Target, a GGDEF domain-containing protein from Bacillales: MPFTVILVDIEFFKKVNDTYGHHNGDQLLMHVIKVCQTQLKEGMLFTRYGGEEFVLALKGRTGLEGEELANQLRRHVEARPLITTEGVISVTLSSGVAEATKATEETLYQLLNKADQALYSAKREGRNQVRVYSEIIYLTNLN

Starting design, a 75-residue minibinder: DEEKLKKLFIEYMDLLLREADVEDEEEDEEAKEELKEIKKAMKEVKKKMKKVAKEMKDKGLTVLPESGNKNFLDQ

The site centres on target strands bearing Phe3, Leu45, Thr47, Val55 and Ala57, a largely nonpolar surface bordered by Tyr49, Lys59 and the helical residues Leu108 and Tyr109. The binder lays its first helix across this surface, while a later loop meets target Leu45, Phe46 and Arg48. All structures and binding effects described here are model predictions, not experimental findings.

## Variant 1

The Leu17Ile+Glu19Ala variant is predicted to bind far less strongly than the starting design. In the binder's first helix, Leu17 rests on target Phe3 and Leu108, and Glu19 forms a salt bridge with target Lys59. Alanine cannot supply that charge, and β-branched isoleucine may fit poorly, but the variant has no reliable modelled pose to separate these possibilities.

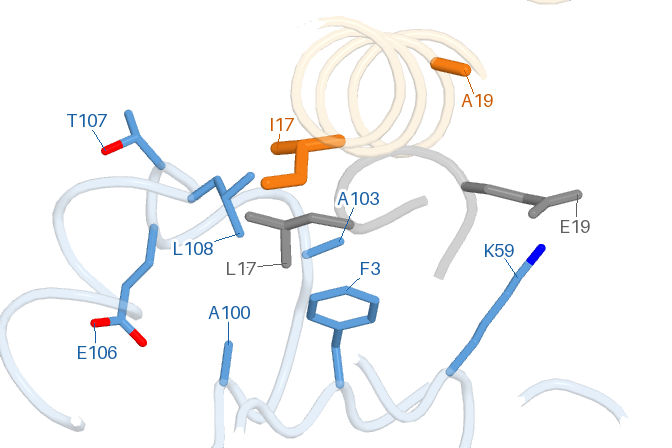
Leu17Ile+Glu19Ala near target Phe3, Lys59 and Leu108, with old side chains in gray, new ones in orange and target residues in blue. Dashes in these pictures mark polar contacts in a single prediction; a bond that most other predictions lack is treated as absent in the text.

## Variant 2

Next to the starting design, Lys6His+Ser67Lys is predicted to bind about equally well. His6 keeps the first helix against target Tyr49 but loses the hydrogen bond to its backbone. In the loop, Lys67 trades target Leu45 and Phe46 for Met30 and Gln37. Losses and gains may cancel, and neither substitution is kept.

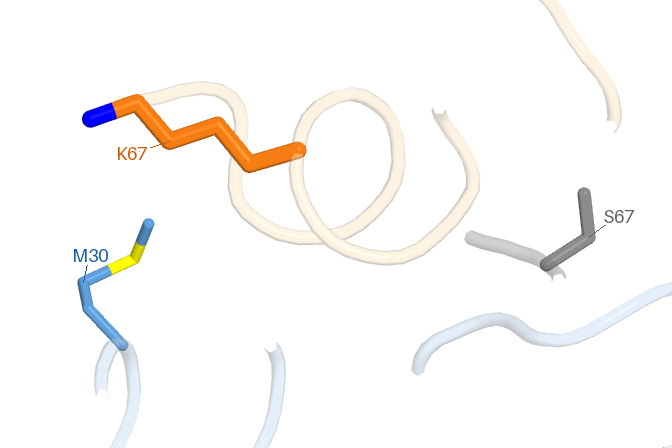
Ser67Lys beside target Met30, with the old binder superposed on the new pose.

## Variant 3

Ala20Val+Asp24Thr, modelled against the target, shows essentially no change in affinity and is set aside. Val20 still touches target Phe3 and Lys59, with packing replacing a backbone hydrogen bond to Met1. Just past the helix, Thr24 gives up aspartate's bonds to target Met1 and Lys102, suggesting that these peripheral links are expendable here.

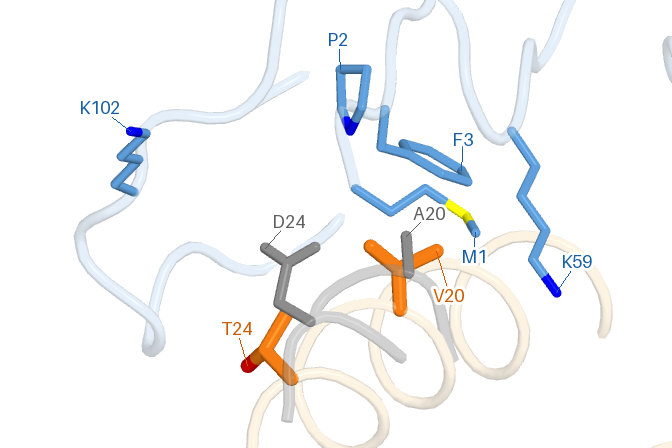
Ala20Val+Asp24Thr with target Met1, Phe3, Lys59 and Lys102.

## Variant 4

For Leu16Arg, the prediction is greatly reduced binding. Leu16, in the first helix, covers target Phe3 and Leu45. Arginine gains a hydrogen bond to the target Gly43 backbone, but leaves Leu45 and brings positive charge close to Lys59. Repulsion and lost nonpolar packing likely outweigh the new bond.

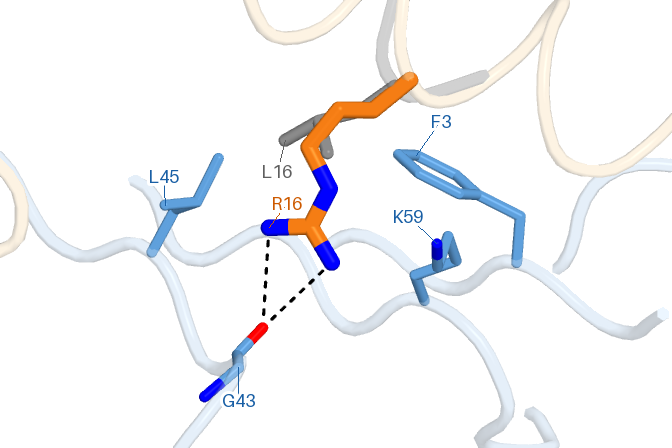
Leu16Arg among target Phe3, Gly43, Leu45 and Lys59.

## Variant 5

Put simply, Ile10Thr+Leu64Ile is expected to leave the binder holding on much as before. Ile10 lies against target Tyr49 and Tyr109, whereas the smaller threonine only grazes Leu108 and Tyr109. Loop residue 64 loses target Arg48 and finds no steady partner. The contacts do not explain why these losses are tolerated, and the starting design stays.

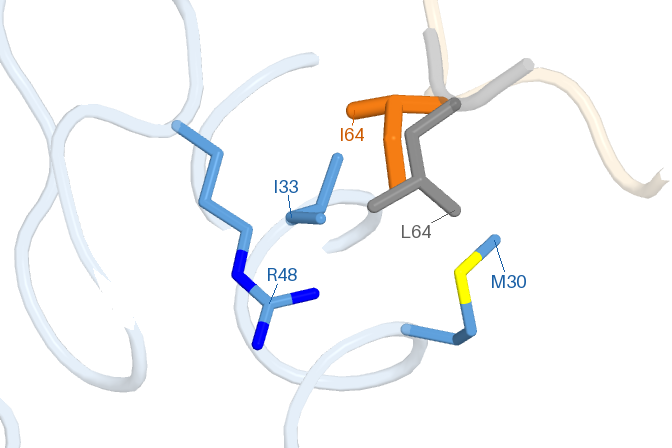
Leu64Ile near target Met30, Ile33 and Arg48.

## Variant 6

The computed verdict on Ile10Ala+Leu16Val is strongly detrimental, and no dependable pose emerges. Both substitutions shorten nonpolar side chains on the first helix, one facing target Tyr49 and Tyr109, the other Phe3 and Leu45. Together they may leave the interface underfilled.

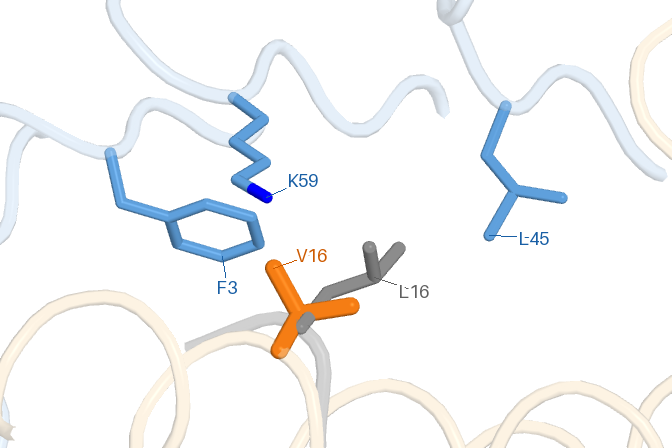
Leu16Val with target Phe3, Leu45 and Lys59.

## Variant 7

The Lys6Leu+Ala20Lys variant is expected to bind less strongly. Leu6 touches target Tyr49 without lysine's hydrogen bond. Lys20 exchanges a backbone bond to target Met1 for a bond to the Thr101 backbone, and binder Asp24 stops packing against Met1. A long cation may be awkward beside target Lys59, although its effect is not isolated.

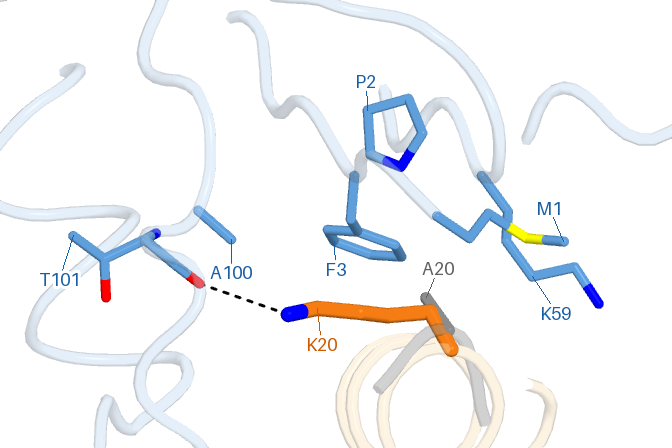
Ala20Lys near target Met1, Phe3, Lys59 and Thr101.

## Variant 8

Next to the starting design, Ala20Leu+Glu66Asp is predicted to bind much worse, and the model cannot place it with confidence. Loop residue Glu66 only brushes target Leu45, Phe46 and Thr47, while Ala20 sits close against Met1, Phe3 and Lys59. Crowding by leucine is plausible, but the aspartate may also contribute.

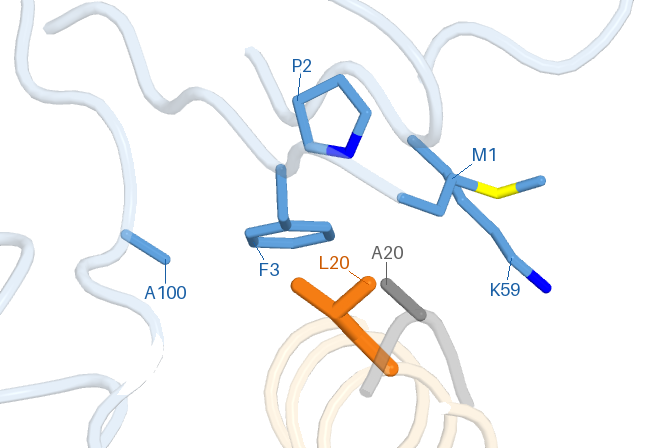
Ala20Leu with target Met1, Phe3 and Lys59.

## Variant 9

Ile10Leu, modelled against the target, shows a gain in affinity. The side chain keeps target Tyr49 and shifts from Tyr109 to Leu108, while binder Leu17 picks up target Thr107 and binder Leu64 reaches target Met30. Leucine branches farther from the backbone and favors helices, which may seat the first helix better. This becomes the working design.

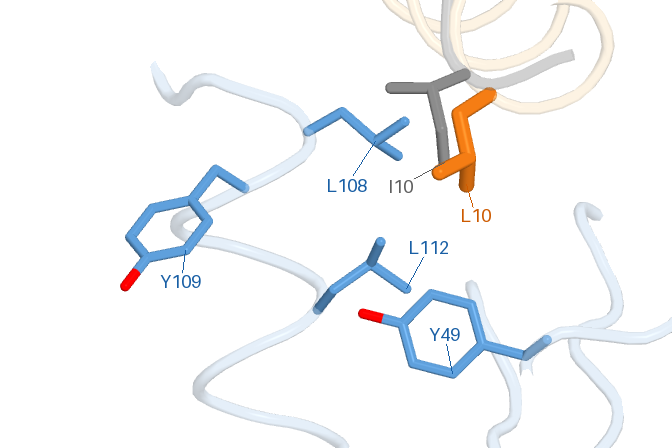
Ile10Leu among target Tyr49, Leu108, Tyr109 and Leu112.

## Variant 10

For Phe9Gln+Tyr12Val, the prediction is reduced binding relative to the working design. Gln9 hydrogen-bonds to target Thr47 but loses phenylalanine's contact with Leu45, which Val12 still touches. Several polar links elsewhere disappear. Removing two aromatic rings from the first helix probably leaves this nonpolar strand less well covered.

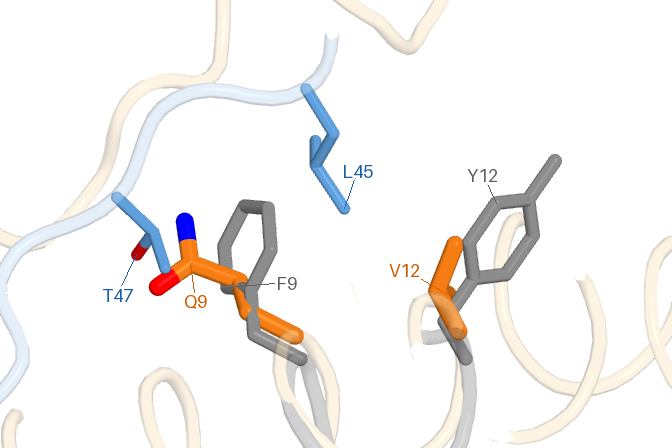
Phe9Gln+Tyr12Val over target Leu45 and Thr47.

## Variant 11

Put simply, Glu33Lys is expected to leave binding about as tight as before. Position 33, in the binder's second helix, has no lasting target contact with either charge. A few contacts shift elsewhere, and the substitution is not adopted.

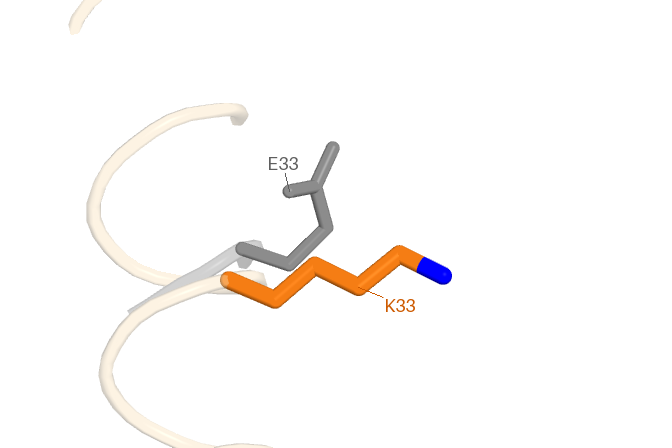
Glu33Lys, with no target residue near enough to be drawn.

## Variant 12

The computed verdict on Asp14Met+Leu17Ala is detrimental. Met14 touches target Leu108 but cannot reproduce aspartate's hydrogen bond to its backbone. One helical turn along, Ala17 retains target Phe3 while losing Thr107 and Leu108. Either substitution could loosen this edge of the interface.

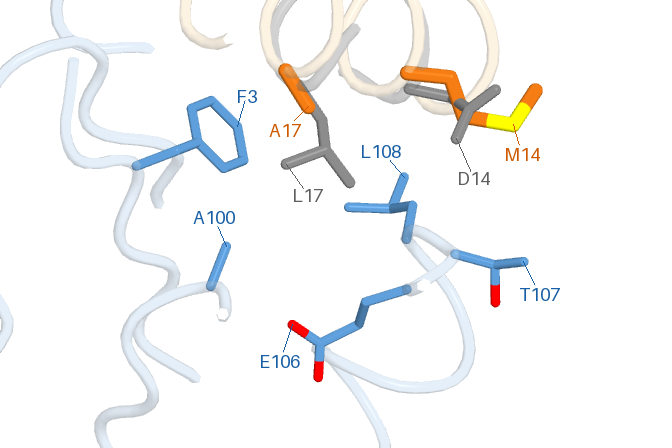
Asp14Met+Leu17Ala near target Phe3, Thr107 and Leu108.

## Variant 13

The Leu16Tyr+Glu66Phe variant is predicted to bind more strongly. Tyr16 retains target Phe3 and Leu45, adds Lys59, and hydrogen-bonds to the Gly43 backbone, as arginine does but without the charge. Where Glu66 merely skims target Thr47, Phe66 lies against Ile33, Gln37 and Phe46 and pairs with the Phe46 backbone. Either ring could account for the gain, and both enter the working design.

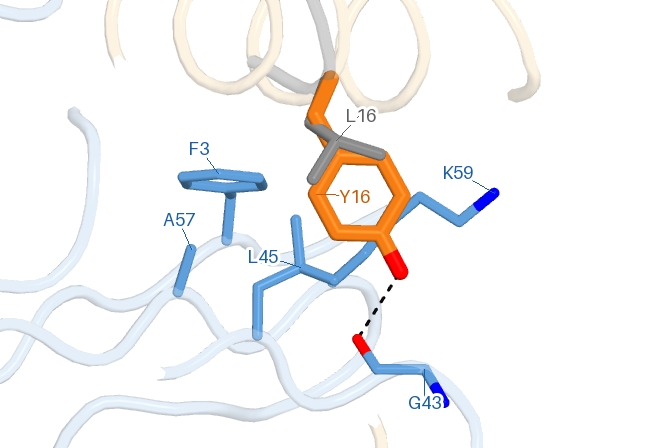
Leu16Tyr with target Phe3, Gly43, Leu45 and Lys59.

## Variant 14

Next to the working design, Met13Phe+Asp14Ala is predicted to bind worse. Met13 sits centrally on target Val55, Ala57 and Leu108, and phenylalanine additionally reaches Leu45 and Leu56. Ala14 loses the hydrogen bond to the target Leu108 backbone. That loss, or a rigid ring fitting less well than flexible methionine, may outweigh the extra contacts.

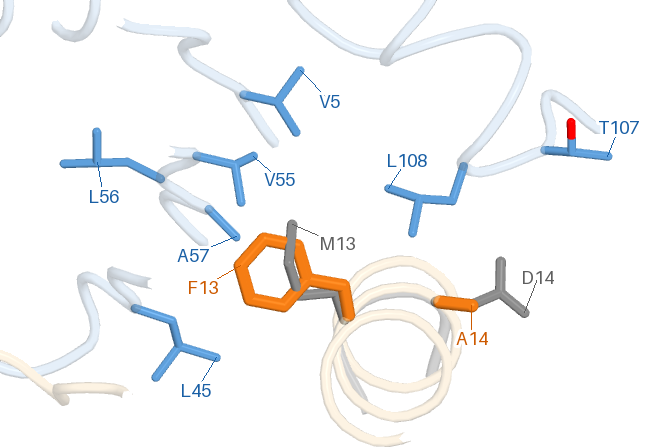
Met13Phe+Asp14Ala among target Leu45, Val55, Leu56, Ala57 and Leu108.

## Variant 15

Glu33Lys+Pro65Val, modelled against the target, shows a gain in affinity. Lys33 again has no steady partner, and Val65 only grazes target Phe46 and Thr47, where proline packs against Thr47. However, binder Leu64 now meets target Met30 and Ile33, and binder Leu17 regains target Thr107. Removing proline may let the loop settle, since Glu33Lys alone appears neutral, though on an earlier background. Both substitutions are carried forward.

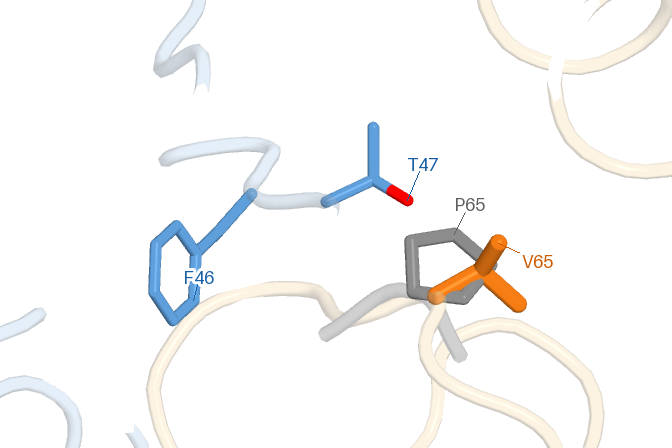
Pro65Val beside target Phe46 and Thr47.

## Variant 16

For Ala20Glu+Phe66Ile, the prediction is greatly reduced binding. Glu20 loses the backbone hydrogen bond to target Met1 and sets a charge beside Phe3 without forming a salt bridge to Lys59. Ile66 keeps target Gln37 and Phe46 but trades Ile33 for Leu40. A poorly accommodated charge, the missing ring, or both may be responsible.

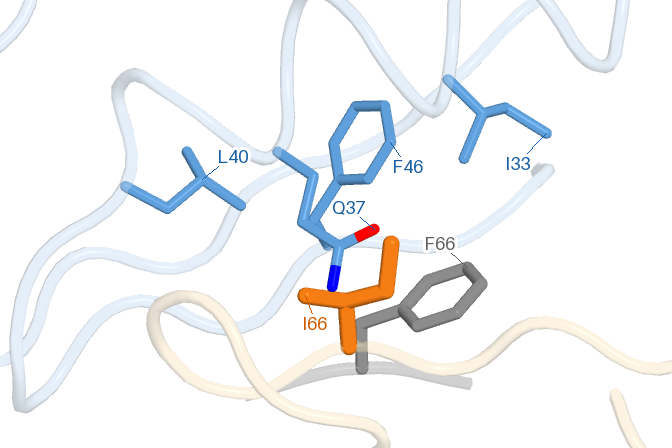
Phe66Ile with target Ile33, Gln37, Leu40 and Phe46.

## Final design and site preferences

The best design is variant 15, which carries Ile10Leu+Leu16Tyr+Glu33Lys+Pro65Val+Glu66Phe. It has a confidently modelled interface and is predicted to bind far better than the starting design.

Final sequence: DEEKLKKLFLEYMDLYLREADVEDEEEDEEAKKELKEIKKAMKEVKKKMKKVAKEMKDKGLTVLVFSGNKNFLDQ

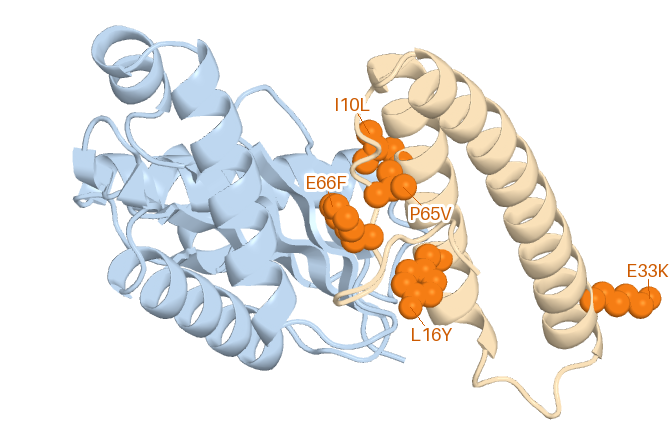
The final complex, with the target in pale blue, the binder in pale orange and side chains that differ from the start as orange spheres.

The predictions favor a first helix that covers target Phe3, Leu45, Tyr49, Val55 and Leu108 with sizeable nonpolar side chains: Phe9, Leu10, Tyr12, Met13, Tyr16 and Leu17. Position 16 appears to suit an uncharged ring that both packs and hydrogen-bonds to target Gly43. At the edges, binder Asp14 bonds to the target Leu108 backbone, and binder Glu19 and Glu23 pair with target Lys59. In the loop, the favored arrangement has Leu64, Val65 and Phe66, with the leucine and the ring reaching the target helix that bears Met30, Ile33 and Gln37.

The predictions argue most clearly against arginine at binder position 16. They also favor keeping position 20 small, as alanine or valine, and retaining Asp14 and the large nonpolar side chains at 9, 12, 16, 17 and 66, although this evidence comes from paired substitutions. Added hydrogen bonds do not appear to make up for lost nonpolar coverage of target Leu45.